# Side-chain changes in a nanobody designed against a DUF721 protein

The target is a DUF721 domain-containing protein from Bacteroidota.

Target sequence: MKRVNYIPVGELMKLFVKEYGLEPGLERTRIFNAWDKIVGQKYALMTTNKFFRDGKLFCSINSSAAKTQLFINREQIRKMINKELGEDLVTEIILK

Starting nanobody (VHH): QVQLVESGGGLVQAGDSLRVSCAGSGFTFSTWITGWFRQAPGKEREFVASIPDEDFTNYADSVRGRFTISRDNAESMMYLQMNSLKPEDTAVYYCAAQEFRSVFQTEPEDYRYWGQGTQVTVSS

Computed backbone of the complex, before any changes:
Amino acid sequence: MKRVNYIPVGELMKLFVKEYGLEPGLERTRIFNAWDKIVGQKYALMTTNKFFRDGKLFCSINSSAAKTQLFINREQIRKMINKELGEDLVTEIILK
Amino acid sequence: QVQLVESGGGLVQAGDSLRVSCAGSGFTFSTWITGWFRQAPGKEREFVASIPDEDFTNYADSVRGRFTISRDNAESMMYLQMNSLKPEDTAVYYCAAQEFRSVFQTEPEDYRYWGQGTQVTVSS
């Protein structure tokens, strides 16, 4: 007999991650991987440090030309990262 | 078989507008990056604009603010609206396509598939 209210397997995994306090580390890893994928290898290699807190993704960029290009596209990159993640985790990208 | 066909090129005067089109077939338009490159006589092919995703547009600095790229996934068409044309915009315009890898695929080597090109000539 099937229950009327199911929790999909993916949602159940989220509940387990949350229950055991693993959520922040997994989210940061997903966000950092999404950055590297979306901006591509060239810009990922120029990103010397990434930090995430309170919806803000901080990225240190070791080239001023790269920083300018990333800054021009900052909002579009943010939307693509959230699209890759499937949720609106990143509210702001801050380039250092 | 992936195919790209440009159209809409022509001769215009400086300050005019022109729209070029690219018809694509043999791939899923919405999951690929498509873009425009151009090649002036005696120069290397250079990036103009791309649509890595329907929510992302990228432009070379020389055309930003004057050119607008757009895409109709249902019709498998990509467009480049070129406003405020200058003589230095004179070139053969090529559309290009590749499976998506990142939003910054801006080098000719990033693209496997190309159209035959359409000539745009801007007289002073």

The site is largely helical, spanning target residues Lys37 to Tyr43 and Gln69 to Lys83, and the binder approaches it mainly through CDR2 and CDR3. Numbering runs sequentially along each chain rather than following an antibody scheme. All structures and binding effects here are computed, not measured. Each variant changes the binder and is compared with the current lead, initially the starting nanobody.

## 1. Positions 53 and 56

Changing aspartate 53 to serine and phenylalanine 56 to tyrosine, both in CDR2, has a large negative predicted effect. In the lead, Asp53 forms a salt bridge with target Lys83, and Phe56 lies against target Asn73, Gln76, Ile77 and Met80. The variant has no reliable pose; the lost charge or the added hydroxyl could be responsible.

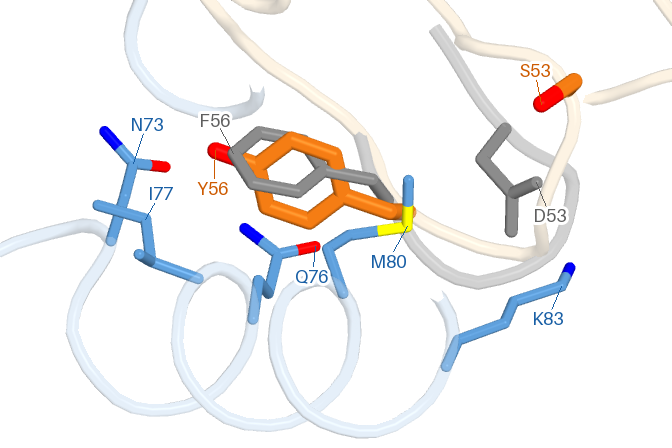
Aspartate 53 to serine and phenylalanine 56 to tyrosine, overlaid on the earlier pose near target Met80 and Lys83, with old side chains gray, new ones orange and target residues blue. The close-ups each come from a single predicted structure, whose polar contacts are dashed; the text goes by what most predictions agree on, which may be fewer bonds.

## 2. Positions 102 and 107

For serine 102 to glycine with glutamate 107 to aspartate, in CDR3, the predicted effect is positive, making this the current lead. Position 102 still only grazes target Lys37 to Gly40, and 107 has no lasting contact. Phe100 gains target Ile38, Phe104 trades target Val39 for Gln69, and framework Arg64 leaves target Ile72. Glycine's flexibility may help the loop settle.

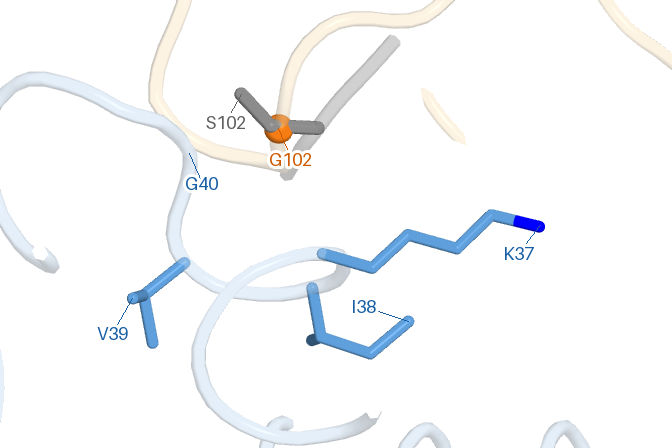
Serine 102 to glycine beside target Lys37 to Gly40.

## 3. Positions 53, 55 and 100

Aspartate 53 to asparagine, aspartate 55 to threonine and phenylalanine 100 to tryptophan together have a strongly negative predicted effect. No dependable pose emerges. Asparagine cannot keep the salt bridge to target Lys83, and tryptophan adds bulk beside target Ile38; Asp55 had little contact to lose.

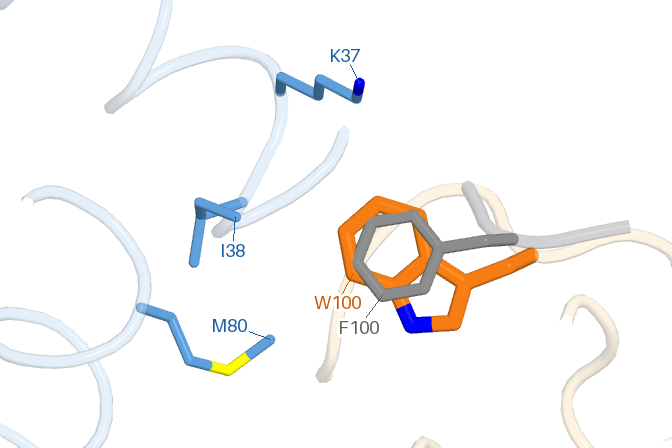
Phenylalanine 100 to tryptophan near target Lys37, Ile38 and Met80.

## 4. Positions 56, 100 and 103

With phenylalanine 56 to threonine, phenylalanine 100 to tryptophan and valine 103 to methionine, the predicted effect is sharply negative. Trp100 and Met103 reach more of the target, and the backbone hydrogen bond from 103 to target Ile38 survives. Thr56, however, loses target Asn73 and Ile77, suggesting that added bulk elsewhere cannot replace its ring.

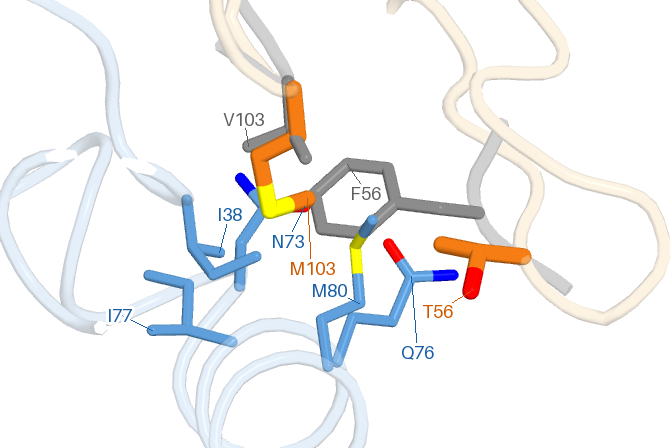
Valine 103 to methionine and phenylalanine 56 to threonine, with target Ile38, Ile77 and Met80.

## 5. Positions 55 and 104

A large negative effect is predicted for aspartate 55 to histidine with phenylalanine 104 to asparagine. The lead's Phe104 nestles among target Tyr43, Gln69, Leu70, Asn73 and Ile77. A small amide probably suits this partly hydrophobic patch poorly, and the variant cannot be placed with confidence.

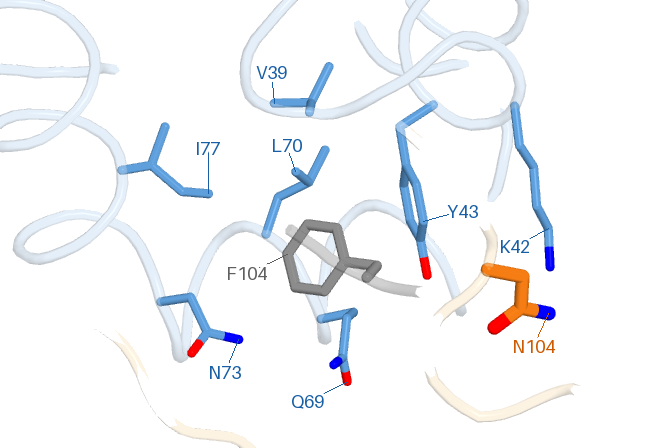
Phenylalanine 104 to asparagine, overlaid on the earlier pose by target Tyr43, Leu70 and Ile77.

## 6. Positions 56 and 104

Phenylalanine 56 to leucine plus phenylalanine 104 to aspartate gives a strongly negative predicted effect. Both rings flanking target Asn73 and Ile77 are gone, and the pose is uncertain. Burying a carboxylate near target Leu70 would likely be costly.

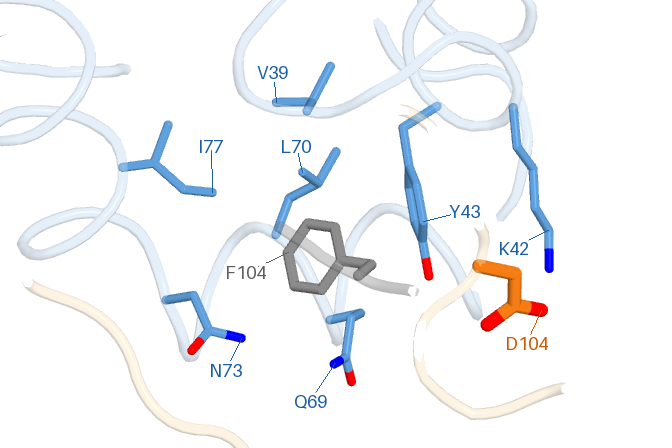
Phenylalanine 104 to aspartate, overlaid on the earlier pose by target Tyr43, Leu70 and Ile77.

## 7. Positions 33 and 101

Isoleucine 33 to valine, in CDR1, and arginine 101 to glutamine have a positive predicted effect and are carried into the current lead. Contacts do not explain the gain: 33 makes no stable ones, and 101 still skims target Lys37, Gly40 and Gln41. Removing a positive charge near that lysine may help.

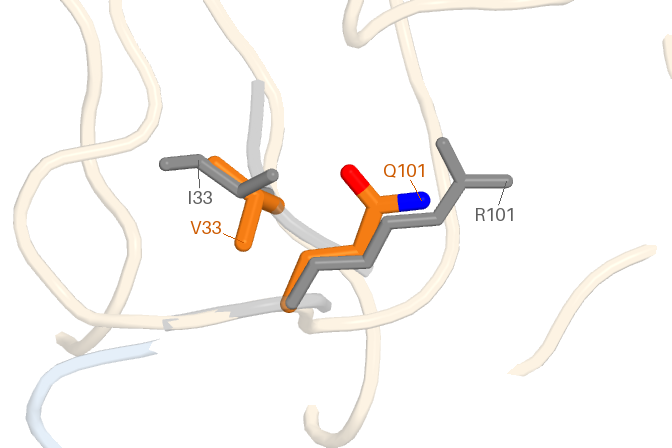
Arginine 101 to glutamine and isoleucine 33 to valine, with no target residue close enough to draw.

## 8. Positions 56 and 104

When phenylalanine 56 goes to arginine and phenylalanine 104 to leucine, the predicted effect is strongly negative. No credible pose results. Arginine brings charge to the surface around target Met80, while leucine, though hydrophobic, may cover too little of the patch by target Tyr43.

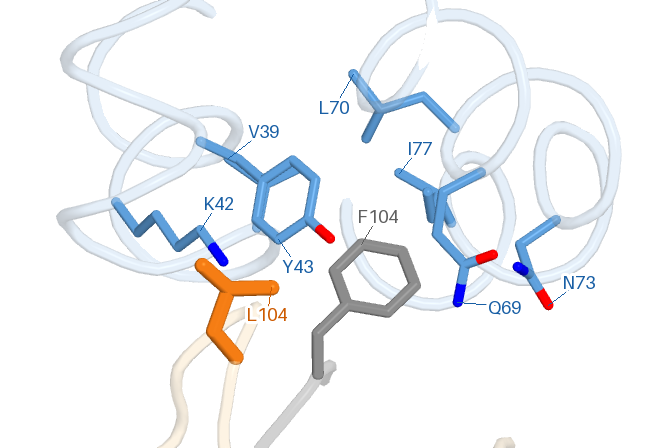
Phenylalanine 104 to leucine, overlaid on the earlier pose by target Tyr43, Leu70 and Ile77.

## 9. Positions 105, 106 and 109

The predicted effect of glutamine 105 to leucine, threonine 106 to leucine and glutamate 109 to serine is positive, and the variant becomes the current lead. None of these CDR3 positions previously held a contact, and now only Leu106 brushes target Gln69. Thr57 regains a backbone hydrogen bond to target Gln76, while Val103 leaves target Met80. The benefit may be indirect, through loop shape.

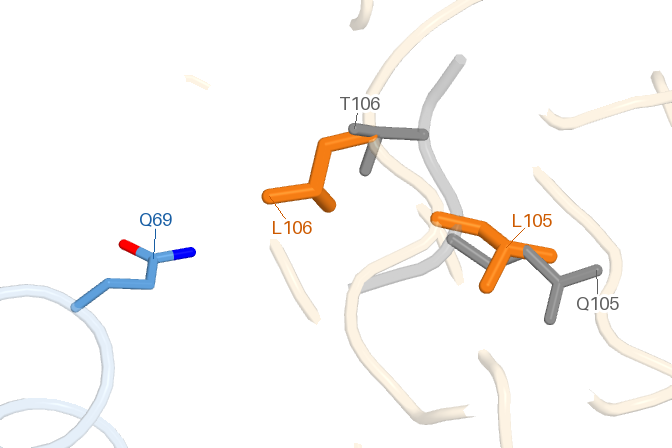
Threonine 106 to leucine and glutamine 105 to leucine, with target Gln69.

## 10. Positions 53, 56 and 106

Aspartate 53 to tyrosine, phenylalanine 56 to tyrosine and leucine 106 to tryptophan produce a large negative predicted effect. Tyr53 exchanges the salt bridge for a hydrogen bond to target Glu84, and Trp106 rests on target Gln69. Tyr56 moves from target Asn73, Gln76 and Ile77 toward Lys79 and Lys83. The new contacts apparently cannot repay those lost.

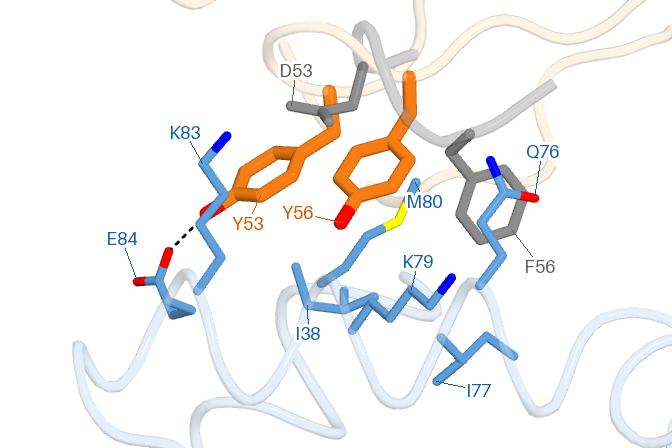
Phenylalanine 56 and aspartate 53 to tyrosine, with target Lys79, Met80, Lys83 and Glu84.

## 11. Positions 56, 100 and 102

Combining phenylalanine 56 to leucine, phenylalanine 100 to leucine and glycine 102 to alanine has a strongly negative predicted effect. The lead's two rings both touch target Met80. Shrinking them may leave it poorly covered, and alanine may stiffen the loop, but no trustworthy pose is available to tell.

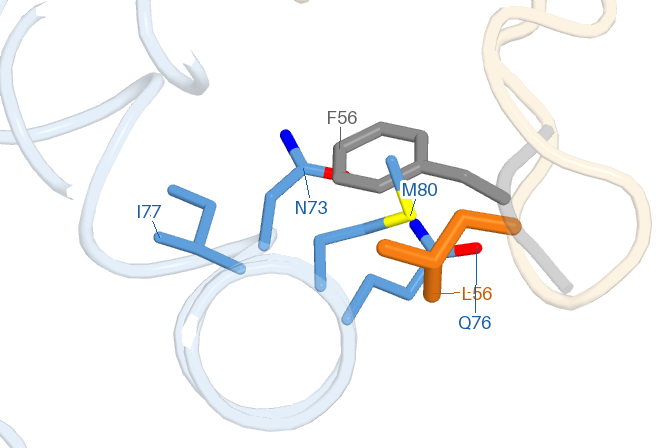
Phenylalanine 56 to leucine, overlaid on the earlier pose by target Asn73, Gln76, Ile77 and Met80.

## 12. Positions 57, 103 and 104

For threonine 57 to leucine, valine 103 to isoleucine and phenylalanine 104 to lysine, the predicted effect is large and negative. The pose is unresolved. Positions 57 and 103 hydrogen-bond to target Gln76 and Ile38 through backbone atoms, so the likelier cause is a charge replacing the ring beside target Leu70 and Ile77.

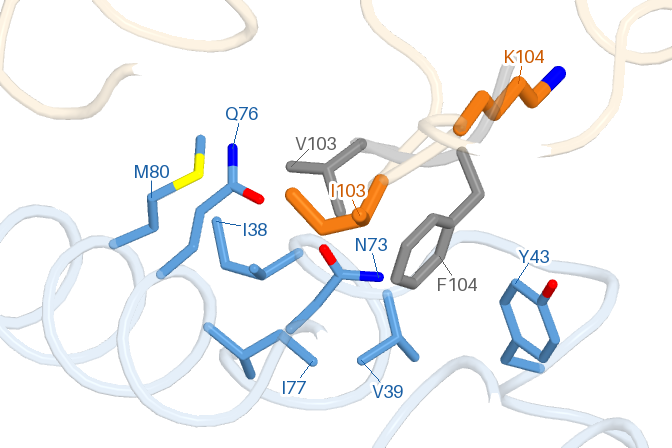
Valine 103 to isoleucine and phenylalanine 104 to lysine, with target Ile38, Tyr43 and Ile77.

## 13. Positions 53 and 55

Changing aspartate 53 and aspartate 55 to tyrosine has a strongly negative predicted effect. Tyr53 touches target Met80 and hydrogen-bonds to target Lys83, but the salt bridge is gone, and Tyr55 only grazes target Gln76. Losing two acids near the lysine is a plausible cause.

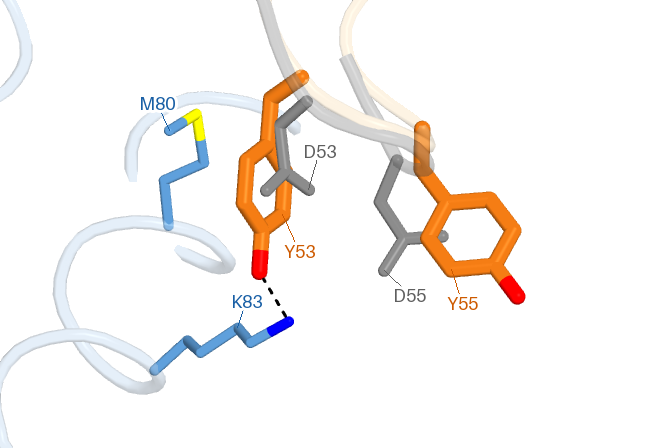
Aspartates 53 and 55 to tyrosine, with target Met80 and Lys83.

## 14. Positions 56, 57 and 101

A sharply negative predicted effect follows phenylalanine 56 to tyrosine, threonine 57 to proline and glutamine 101 to asparagine. New polar links form, including Asn101 to the backbone of target Gln41 and Asp55 to target Lys83. Yet Pro57 loses its hydrogen bond, Tyr56 leaves target Asn73 and Ile77, and Phe100 leaves target Ile38 and Met80. The lost packing seems to matter more.

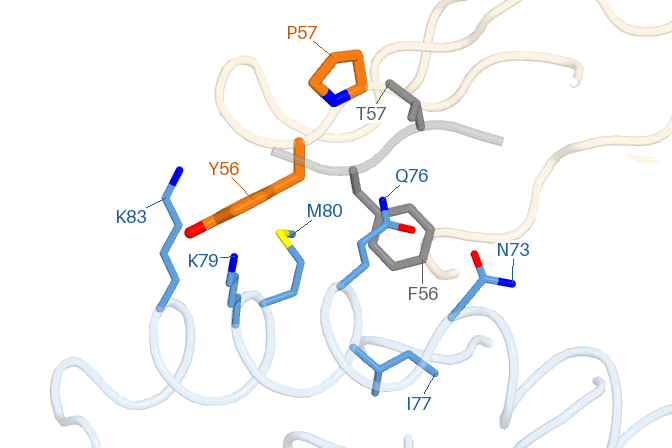
Phenylalanine 56 to tyrosine and threonine 57 to proline, with target Gln76, Lys79 and Met80.

## 15. Positions 53 and 54

Aspartate 53 to tyrosine with glutamate 54 to arginine gives a negative predicted effect. Both salt bridges to target Lys83 disappear. Tyr53 lies against that lysine and target Met80, while Arg54 brings a like charge close, probably adding repulsion.

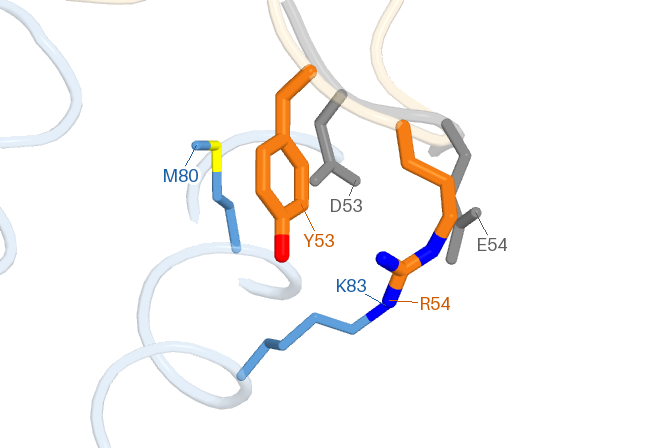
Aspartate 53 to tyrosine and glutamate 54 to arginine, with target Met80 and Lys83.

## 16. Positions 56, 57 and 104

With phenylalanine 56 to leucine, threonine 57 to arginine and phenylalanine 104 to isoleucine, the predicted effect is strongly negative. The binder shifts: Ile104 abandons target Tyr43 and Leu70 for Ile38 and Met80, and Leu56 slides to target Glu75 and Lys79. Arg57 holds no contact, and Asp53 loses its salt bridge. The two rings may be what fixes the orientation.

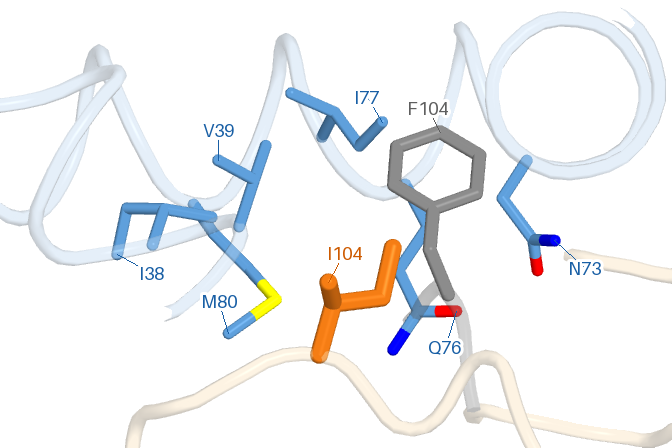
Phenylalanine 104 to isoleucine, with the old binder overlaid on the new pose by target Ile38, Ile77 and Met80.

## 17. Positions 55 and 100

The predicted effect is negative for aspartate 55 to leucine with phenylalanine 100 to leucine. Leu55 now leans on target Lys83, but Leu100 loses the ring's contacts with target Lys37, Ile38 and Met80, presumably for lack of reach.

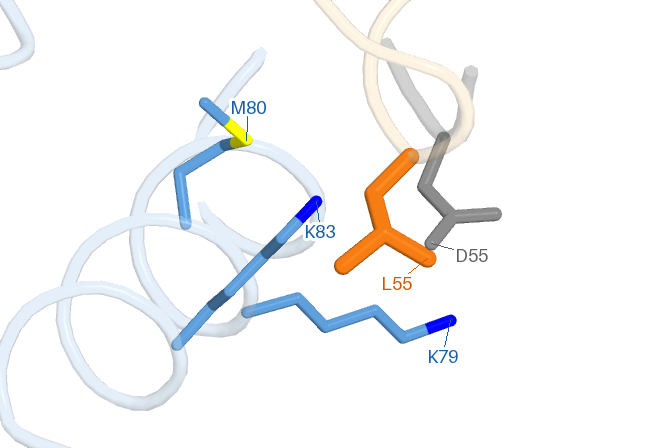
Aspartate 55 to leucine, with target Lys79, Met80 and Lys83.

## 18. Positions 55 and 100

Aspartate 55 to threonine and phenylalanine 100 to serine have a large negative predicted effect. Neither new residue keeps a stable contact. Small, polar serine probably leaves target Ile38 and Met80 more exposed than leucine does, though position 55 also differs.

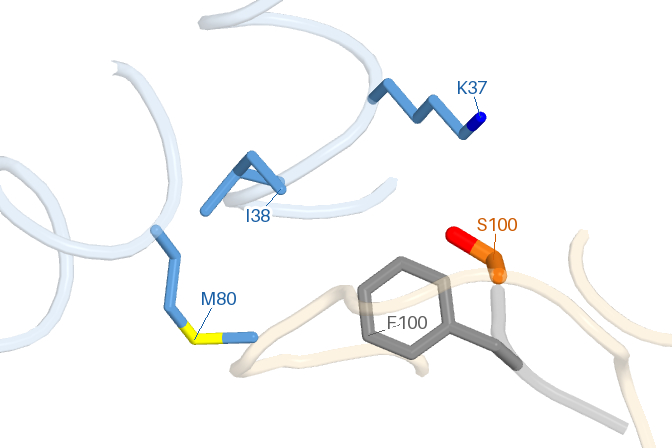
Phenylalanine 100 to serine, with target Lys37, Ile38 and Met80.

## The resulting design

Variant 9 is the best overall, carrying Val33, Gln101, Gly102, Leu105, Leu106, Asp107 and Ser109. Its modelled interface is confident, and its predicted binding is far better than the starting nanobody's.

Final sequence: QVQLVESGGGLVQAGDSLRVSCAGSGFTFSTWVTGWFRQAPGKEREFVASIPDEDFTNYADSVRGRFTISRDNAESMMYLQMNSLKPEDTAVYYCAAQEFQGVFLLDPSDYRYWGQGTQVTVSS

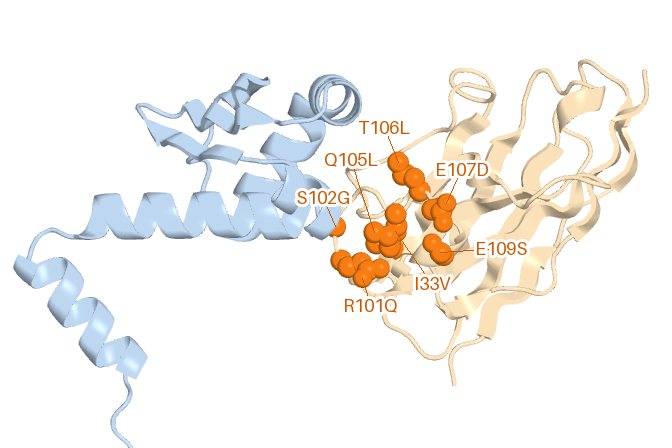
The final complex, with target pale blue, binder pale orange and side chains that differ from the start as orange spheres.

The predictions favor three binder phenylalanines: Phe56 against target Asn73, Gln76, Ile77 and Met80; Phe100 across target Lys37, Ile38 and Met80; and Phe104 among target Tyr43, Gln69, Leu70, Asn73 and Ile77. They also favor acids at binder positions 53 and 54 facing target Lys83, and backbone hydrogen bonds from Thr57 to target Gln76 and from Val103 to target Ile38.

Every variant replacing one of those rings or Asp53 fares worse, although changes always come in groups, so individual blame is inferred. The predictions argue against smaller, polar or charged substitutes for the rings, against tyrosine at 56 or tryptophan at 100, and against positive charge near target Lys83. The predicted gains come from the margins, mostly in CDR3, with the main contacting side chains left in place.